Designing an antibody against a Bosea acetyltransferase domain protein

An arginine projects from a strand of the target, offering both a positive charge to pair with and a long stem to pack against. Around it lie helices with a mix of greasy and charged side chains. The target is an N-acetyltransferase domain-containing protein from an unclassified Bosea, and the binder is an antibody Fv made of VH and VL chains. However plausible they seem, the structures and binding effects described here are computed predictions, not measurements.

Target sequence: MEDIFEAVRVTSQQAQAAYALMAMANPGLSISDWATYLRRYEKETGQERGLIALYDRRRCIHGIFAYEVAQPLSREATLNVSELASVRLPGTVLIDALMRFANTLAGDLNLPAIALELEPSAVWAQDQVAMEQRGFALERVRMRGRTW

Starting design: VH: EVQLQQSGPELVQPGASVKISCKTSGYNLRIYGMHWVKQSHGKSLEWIGGIDAFRNKISYKQSFKDKATLTVDKSSSTAYMELNSLTSEDSAVYYCATESFDYWGQGTLVTVSA VL: DILLTQSPAILSVSPGERVSFSCRASQSVTFFLHWFQQRINGSPRLLIEYAFLLESGIPSRFSGSGSGTDFTLTINSVESEDIADYYCQQTAELPFTFGSGTKLEIK

The two are predicted to dock like this:
Amino acid sequence: MEDIFEAVRVTSQQAQAAYALMAMANPGLSISDWATYLRRYEKETGQERGLIALYDRRRCIHGIFAYEVAQPLSREATLNVSELASVRLPGTVLIDALMRFANTLAGDLNLPAIALELEPSAVWAQDQVAMEQRGFALERVRMRGRTW
Amino acid sequence: EVQLQQSGPELVQPGASVKISCKTSGYNLRIYGMHWVKQSHGKSLEWIGGIDAFRNKISYKQSFKDKATLTVDKSSSTAYMELNSLTSEDSAVYYCATESFDYWGQGTLVTVSA
Amino acid sequence: DILLTQSPAILSVSPGERVSFSCRASQSVTFFLHWFQQRINGSPRLLIEYAFLLESGIPSRFSGSGSGTDFTLTINSVESEDIADYYCQQTAELPFTFGSGTKLEIK
């Protein structure tokens, strides 16, 4: 079964194309802001982390995710994967490609667990079904508000 | 702390091959890539190629495609570069460097004697 | 391949002087331009990443500017330990390339 999307770690070859998607999702993001952000993920010496791009067969980027290793106090070591930007169209499931990448990476890092933090989307129910079919369960809800 | 320790100097005859090692500590070659750079005496730096063992992707500068072979041994966290069919033009210092070029090995001098 | 042209080939200055190194790319590299220092018998040392970001442990007298095709490395008050060769490098496209270098000499 062929994948519609391929997941790759962001390197210098993907950084420029990734900026285009990040800027669309984050109006006002400058090149210098993006360079500073990229450097943060390049300079990890004590914690494994990085950026993941999901692209289609035409090499257009549909999603940018960050990963990092977490050592929770009361939970097993975990590969955390957080959505930074995506373009999700009805009938497409970016999560399958992301999950394959995350499982390979977690195996290479000898991590027993993966946690996903995804932005709400028009196709969220589709993503939820895909995740549940792969053994994921809702762990927490993050709520954002302004100070009063 | 990231450290890259290269193998020692090589004095070889024309036509021979040499394999340079770059042992890493504090740097996970299962995930991150490695670059190799040539510097002939009194000359600039020249990128040879890079290897990403996670994706098993190797990129070479065209002029080195038939000269250099890059490999990684993930279990020993060691990167290798083999140079074949050596000539006097291959006499240089060779460096390994991390993916973002922020850490470099100490360099390996290769001298091809006529 | 992207050609990086560094000028001048040699800079000779007195201690305490401000000095600037020029690097021009044959095509736009946006901000994927980096600066290295190499002292005699030493390995290259990354000074500036992404045109303007100072590496940890590099003295604040070093700075970088530019984007696209024209880039500058500046030392605002040269010290004797700054005697070295300086190289620019682009990582915008394969093959990665380095400039020919500028040698800094102190009178």

Numbering runs sequentially along each chain, without an antibody scheme. Binder residues are marked VH or VL. Each step is made on the working design, the best so far, and compared with it.

Q: VH Asp52, in CDR-H2, only grazes target Arg9. What does changing Asp52 to Tyr do?

A: The edit is predicted to be deleterious and is dropped. The model cannot place the variant reliably, so there are no new contacts to inspect. Trading a small acid for a bulky ring may be a poor fit beside an arginine.

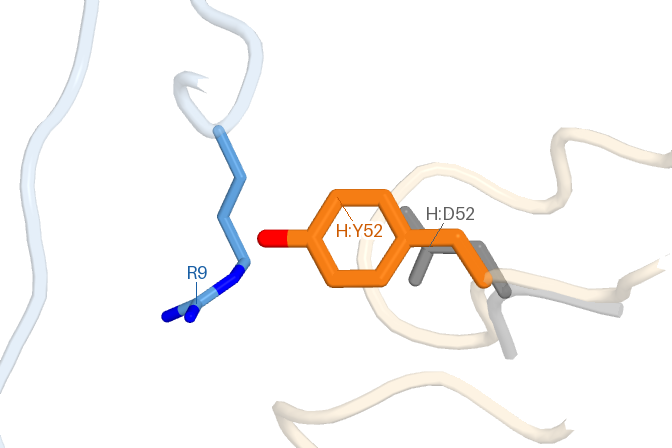
VH Asp52 to Tyr beside target Arg9, with the old side chain gray, the new one orange and the target blue. Each close-up shows one of several predicted models, with close polar atoms joined by dashes; the text goes by what most predictions agree on, which may be fewer bonds.

Q: VH Arg55 (CDR-H2) forms a salt bridge with target Glu6 and touches Val8. VL Phe32 (CDR-L1) rests on target Ala15 and Gln16, while VL Leu53 (CDR-L2) lies against target Ala35 and Arg39. What follows from VH Arg55 to Asn, VL Phe32 to Tyr and VL Leu53 to Asp together?

A: This variant is less likely to bind, by the model, and the starting design stays. Its pose is uncertain, and no single edit can be blamed, though aspartate would be a poor substitute for leucine's nonpolar packing.

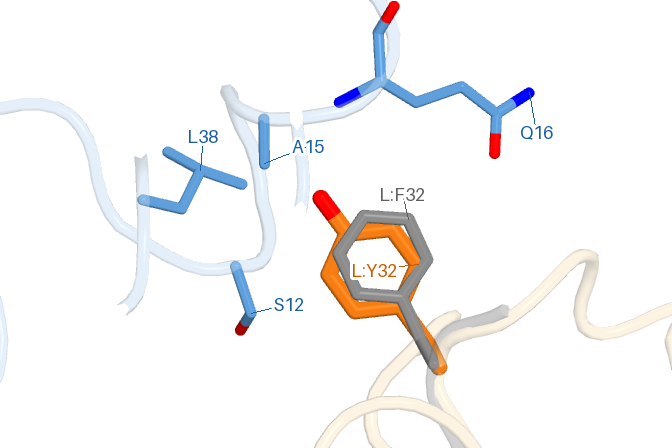
VL Phe32 to Tyr, laid onto the earlier design's pose, with target Ser12, Ala15, Gln16 and Leu38.

Q: VL Phe52 sits against target Ser32, and the backbone of neighbouring VL Leu53 hydrogen-bonds to target Arg39. How do VL Phe52 to Asn and Leu53 to Tyr fare?

A: The pair is expected to reduce affinity and is set aside. No dependable pose emerges. Removing one ring and adding another next door may spoil the fit of CDR-L2 against the helix.

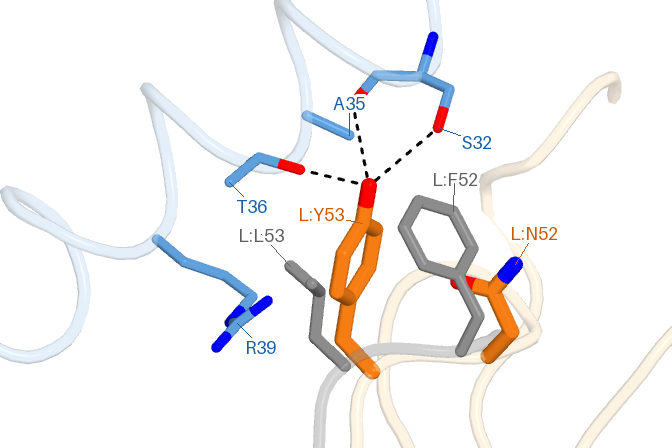
VL Phe52 to Asn and Leu53 to Tyr near target Ser32, Ala35, Thr36 and Arg39.

Q: VH Phe54, in CDR-H2, lies on target Phe101 and Thr104. What if VH Phe54 to Arg is combined with VL Leu53 to Phe, at the contact with target Ala35 and Arg39?

A: The combination is predicted to be deleterious, so the working design stands. Again the binding position is unresolved. Either a charge on the greasy patch or extra bulk against the helix could be responsible.

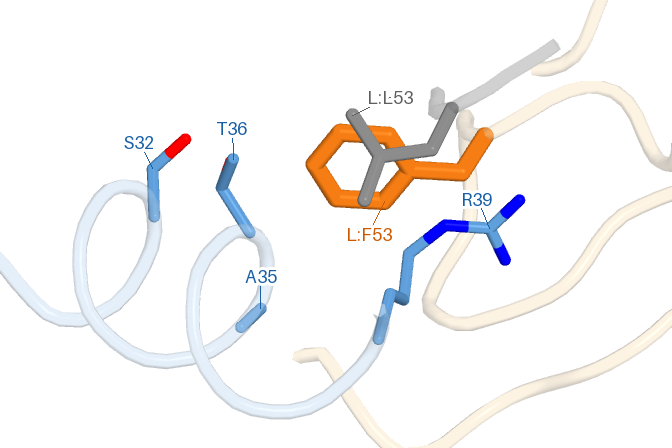
VL Leu53 to Phe near target Ser32, Ala35, Thr36 and Arg39.

Q: VH Arg55 still pairs with target Glu6, and VL Thr30, in CDR-L1, brushes target Gln16. What comes of VH Arg55 to Gln with VL Thr30 to Val?

A: The variant is far more likely to bind, by the model, and becomes the working design. VH Gln55 gives up the salt bridge but lies along target Val8 and Arg9, hydrogen-bonding to the backbone of Arg9. VL Val30 reaches target Ile31. Elsewhere, VH Asp52 gains a salt bridge with target Arg9, and VL Tyr50 settles against target Arg39. A neutral amide suits an exposed strand edge, and valine suits an isoleucine, so both edits could contribute.

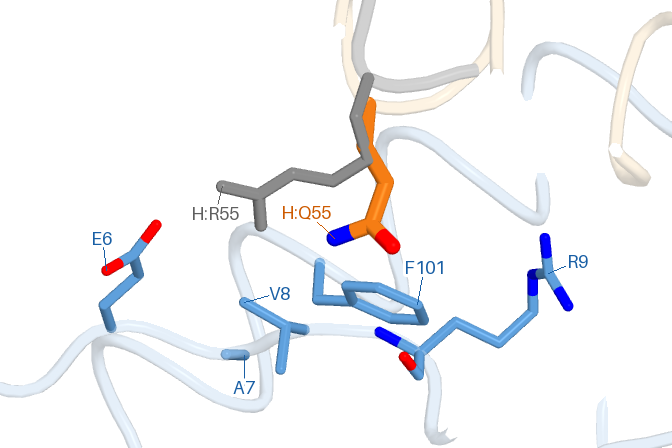
VH Arg55 to Gln with target Glu6, Ala7, Val8, Arg9 and Phe101.

Q: VH Gln55 now lies along the target strand at Val8 and Arg9. What happens with Gln55 to Arg alone, leaving VL Val30 in place?

A: The reversal is expected to reduce affinity, and glutamine stays. The salt bridge with target Glu6 returns, but the backbone hydrogen bond goes, as does the pairing of VH Asp52 with target Arg9. This isolates a predicted benefit from glutamine, perhaps because it meets the strand without bringing another positive charge near target Arg9.

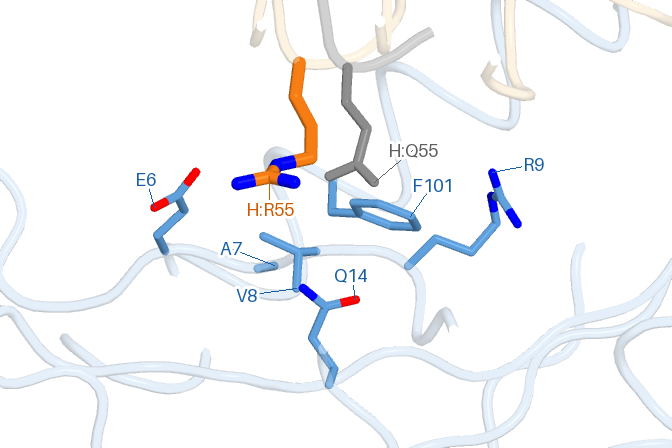
VH Gln55 to Arg with target Glu6, Ala7, Val8, Arg9, Gln14 and Phe101.

Q: VH Ser100, in CDR-H3, makes only glancing contact with target Glu42. Does Ser100 to Asn matter?

A: Here it is predicted to be neutral and is not kept. The longer side chain presses against target Glu42, but the backbone of VL Leu53 loses its hydrogen bond to target Arg39. The gain and loss may cancel.

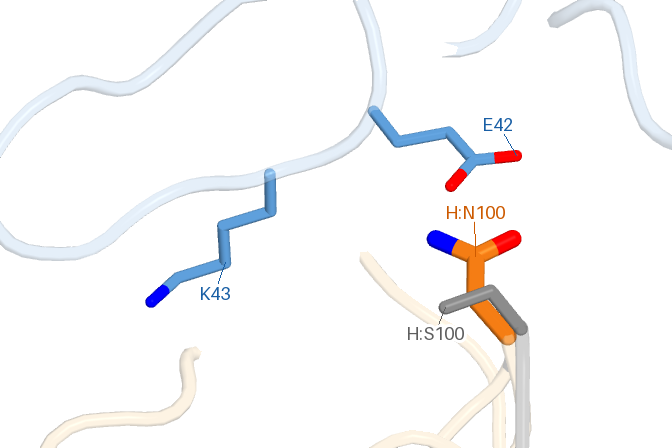
VH Ser100 to Asn beside target Glu42 and Lys43.

Q: VH Gly33 (CDR-H1) skims target Arg9, VH Ser100 skims target Glu42, and VL Glu93 (CDR-L3) has no lasting target contact. What about VH Gly33 to Glu, VH Ser100 to Asn and VL Glu93 to Asp together?

A: The trio is expected to enhance affinity, and all of it enters the working design. VH Asn100 rests on target Glu42, VH Glu33 just reaches target Thr11, and VL Asp93 stays clear. The backbone of VH Gly26 now bonds to target Lys43, and VH Ile31 meets target Asp108, while some polar links are lost, including VH Asp52 to target Arg9. These contacts do not clearly explain the gain.

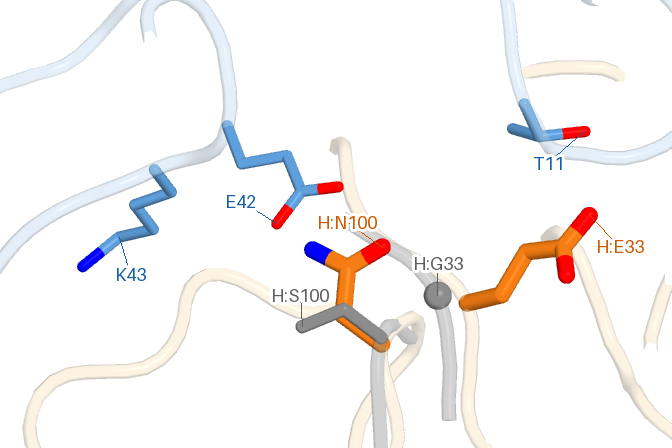
VH Ser100 to Asn and Gly33 to Glu with target Thr11, Glu42 and Lys43.

Q: With VH Asn100 against target Glu42 in this new setting, what does Asn100 to Ser do?

A: Serine makes the design less likely to bind, by the model, so asparagine remains. The contact with target Glu42 fades, and although VL Leu53 regains its bond to target Arg39, VL Thr91 loses one to target Ser12. Since asparagine made no difference earlier, its value seems to depend on one or both accompanying edits.

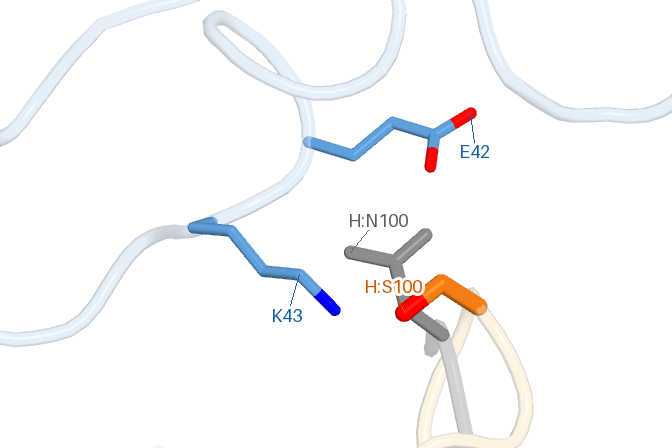
VH Asn100 to Ser beside target Glu42 and Lys43.

Q: VH Asn28 (CDR-H1) grazes target Asp108 and Leu109. VL Phe31 nestles among target Ile31, Trp34, Ala35 and Leu38, and VL Phe32 covers target Ala15 and Gln16. What results from VH Asn28 to Ile, VL Phe31 to Glu and VL Phe32 to Thr?

A: The set is predicted to be strongly deleterious and is discarded. The model finds no trustworthy pose. Putting a charge into the hydrophobic patch at VL position 31 is the likeliest cause, although that edit is not tested alone.

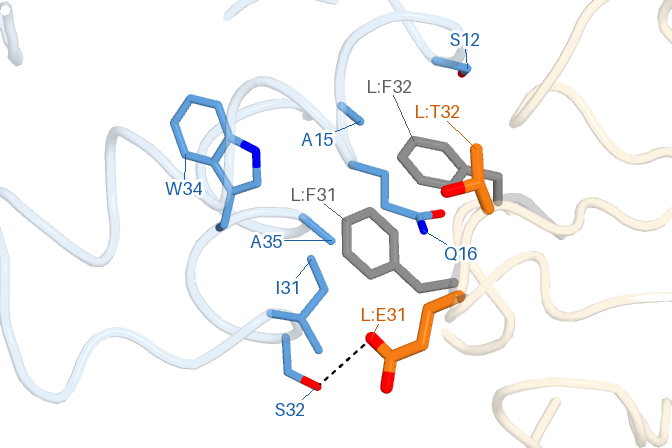
VL Phe31 to Glu and Phe32 to Thr with target Ser12, Ala15, Gln16, Ile31, Ser32, Trp34 and Ala35.

Q: VH Phe54 now contacts target Phe101, Thr104, Leu105 and Asp108. How does Phe54 to Arg fare by itself?

A: It is expected to reduce affinity sharply, and phenylalanine is retained. Arginine does form a salt bridge with target Asp108 and a hydrogen bond to the backbone of Phe101, while still touching Phe101 and Leu105. Those bonds apparently cannot repay the loss of a flat ring and the cost of drawing a charge out of water.

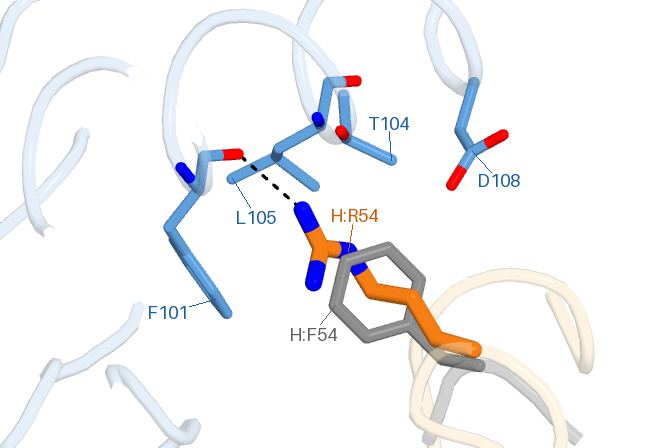
VH Phe54 to Arg with target Phe101, Thr104, Leu105 and Asp108.

Q: VH Tyr103, in CDR-H3, hardly reaches target Thr45, and VL Leu54, in CDR-L2, bonds to target Arg39 through its backbone. What is the effect of VH Tyr103 to Asn with VL Leu54 to Ser?

A: The pair is predicted to be neutral, leaving the working design unchanged. VH Asn103 makes no steady contact, and VL Ser54 keeps the hydrogen bond, as one might expect when the main chain supplies it.

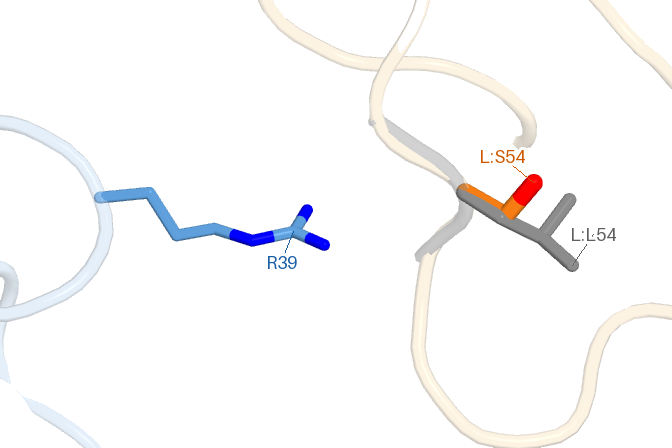
VL Leu54 to Ser beside target Arg39.

Q: VL Phe32 still rests on target Ala15 and Gln16. What does Phe32 to Asn do alone?

A: The edit is expected to enhance affinity and is carried forward. VL Asn32 hydrogen-bonds to the backbone of target Ser12. New bonds also join the VL Val29 backbone to target Gln16 and VH Gln55 to the target Ala7 backbone, though VL Val30 leaves target Ile31. A compact amide may suit this fairly polar spot better than a ring. Tyrosine and threonine appeared here only alongside other edits, so their own effects are unknown.

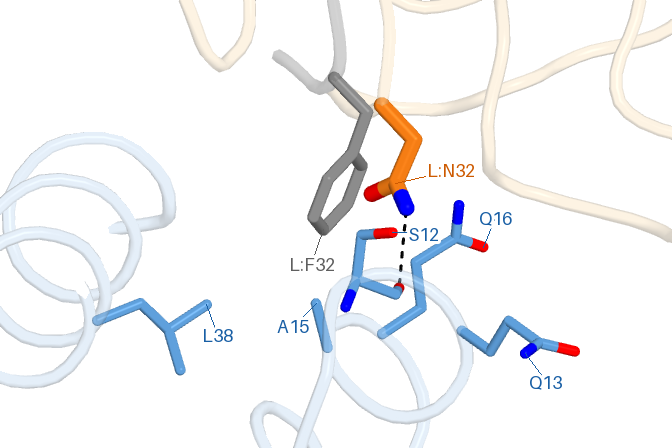
VL Phe32 to Asn with target Ser12, Gln13, Ala15, Gln16 and Leu38.

Q: VH Asn28 lightly touches target Leu109, and VL Val29, in CDR-L1, holds target Gln16 through its backbone. What do VH Asn28 to Arg and VL Val29 to Ile bring?

A: The variant is about as likely to bind, by the model, and is not adopted. VH Arg28 forms a salt bridge with target Glu48 and lies on Leu109, while VL Ile29 preserves the backbone bond. A salt bridge at the rim may add little because water competes for both charges.

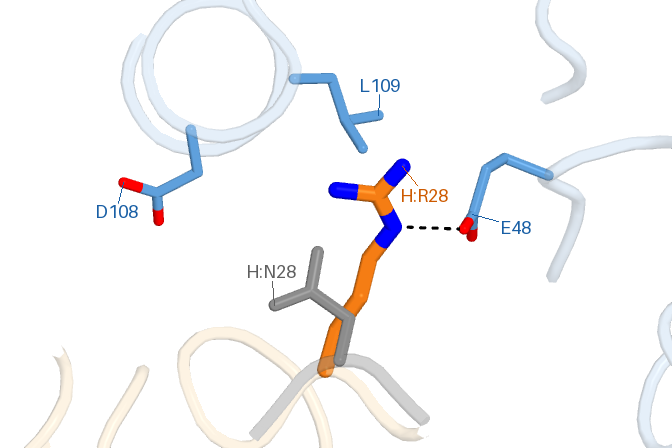
VH Asn28 to Arg with target Glu48, Asp108 and Leu109.

The best design overall carries VH Gly33 to Glu, Arg55 to Gln and Ser100 to Asn, with VL Thr30 to Val, Phe32 to Asn and Glu93 to Asp. It is far more likely to bind than the start, by the model, and its interface is predicted with confidence.

Final design: VH: EVQLQQSGPELVQPGASVKISCKTSGYNLRIYEMHWVKQSHGKSLEWIGGIDAFQNKISYKQSFKDKATLTVDKSSSTAYMELNSLTSEDSAVYYCATENFDYWGQGTLVTVSA VL: DILLTQSPAILSVSPGERVSFSCRASQSVVFNLHWFQQRINGSPRLLIEYAFLLESGIPSRFSGSGSGTDFTLTINSVESEDIADYYCQQTADLPFTFGSGTKLEIK

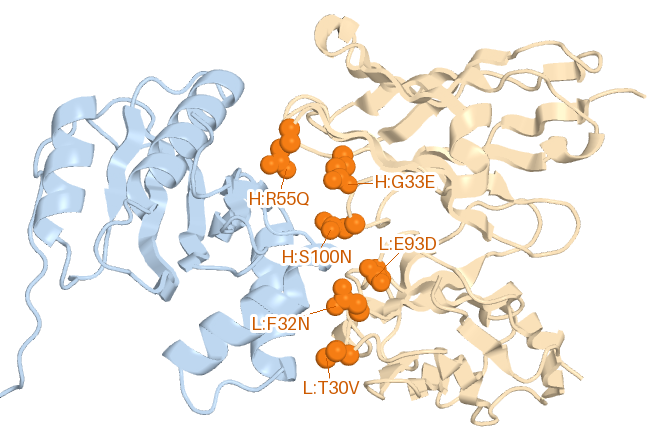
The whole final complex, target pale blue and binder pale orange, with side chains that differ from the start as orange spheres.

For this target, the predictions favor aromatic rings on the hydrophobic patches: VH Phe54 on target Phe101 and Leu105, and, less directly tested, VL Phe31 among target Ile31, Trp34 and Leu38. They favor neutral amides at the polar spots, with VH Gln55 along the target strand, VL Asn32 at target Ser12 and, in this setting, VH Asn100 against target Glu42.

The modelled interface also relies on acids that were never varied: VH Glu99 pairs with target Arg9, VH Asp102 with target Lys43, and VL Glu55 with target Arg39 and Lys43. VL Tyr50, Phe52 and Leu53 cover the helix around target Ala35, and every variant replacing VL Leu53 fares worse, though always with other edits present. The predictions argue against a bulky ring at VH 52, arginine at VH 54 or 55, and probably a charge at VL 31. Above all, they caution against giving up a well-fitted side chain just to gain a salt bridge.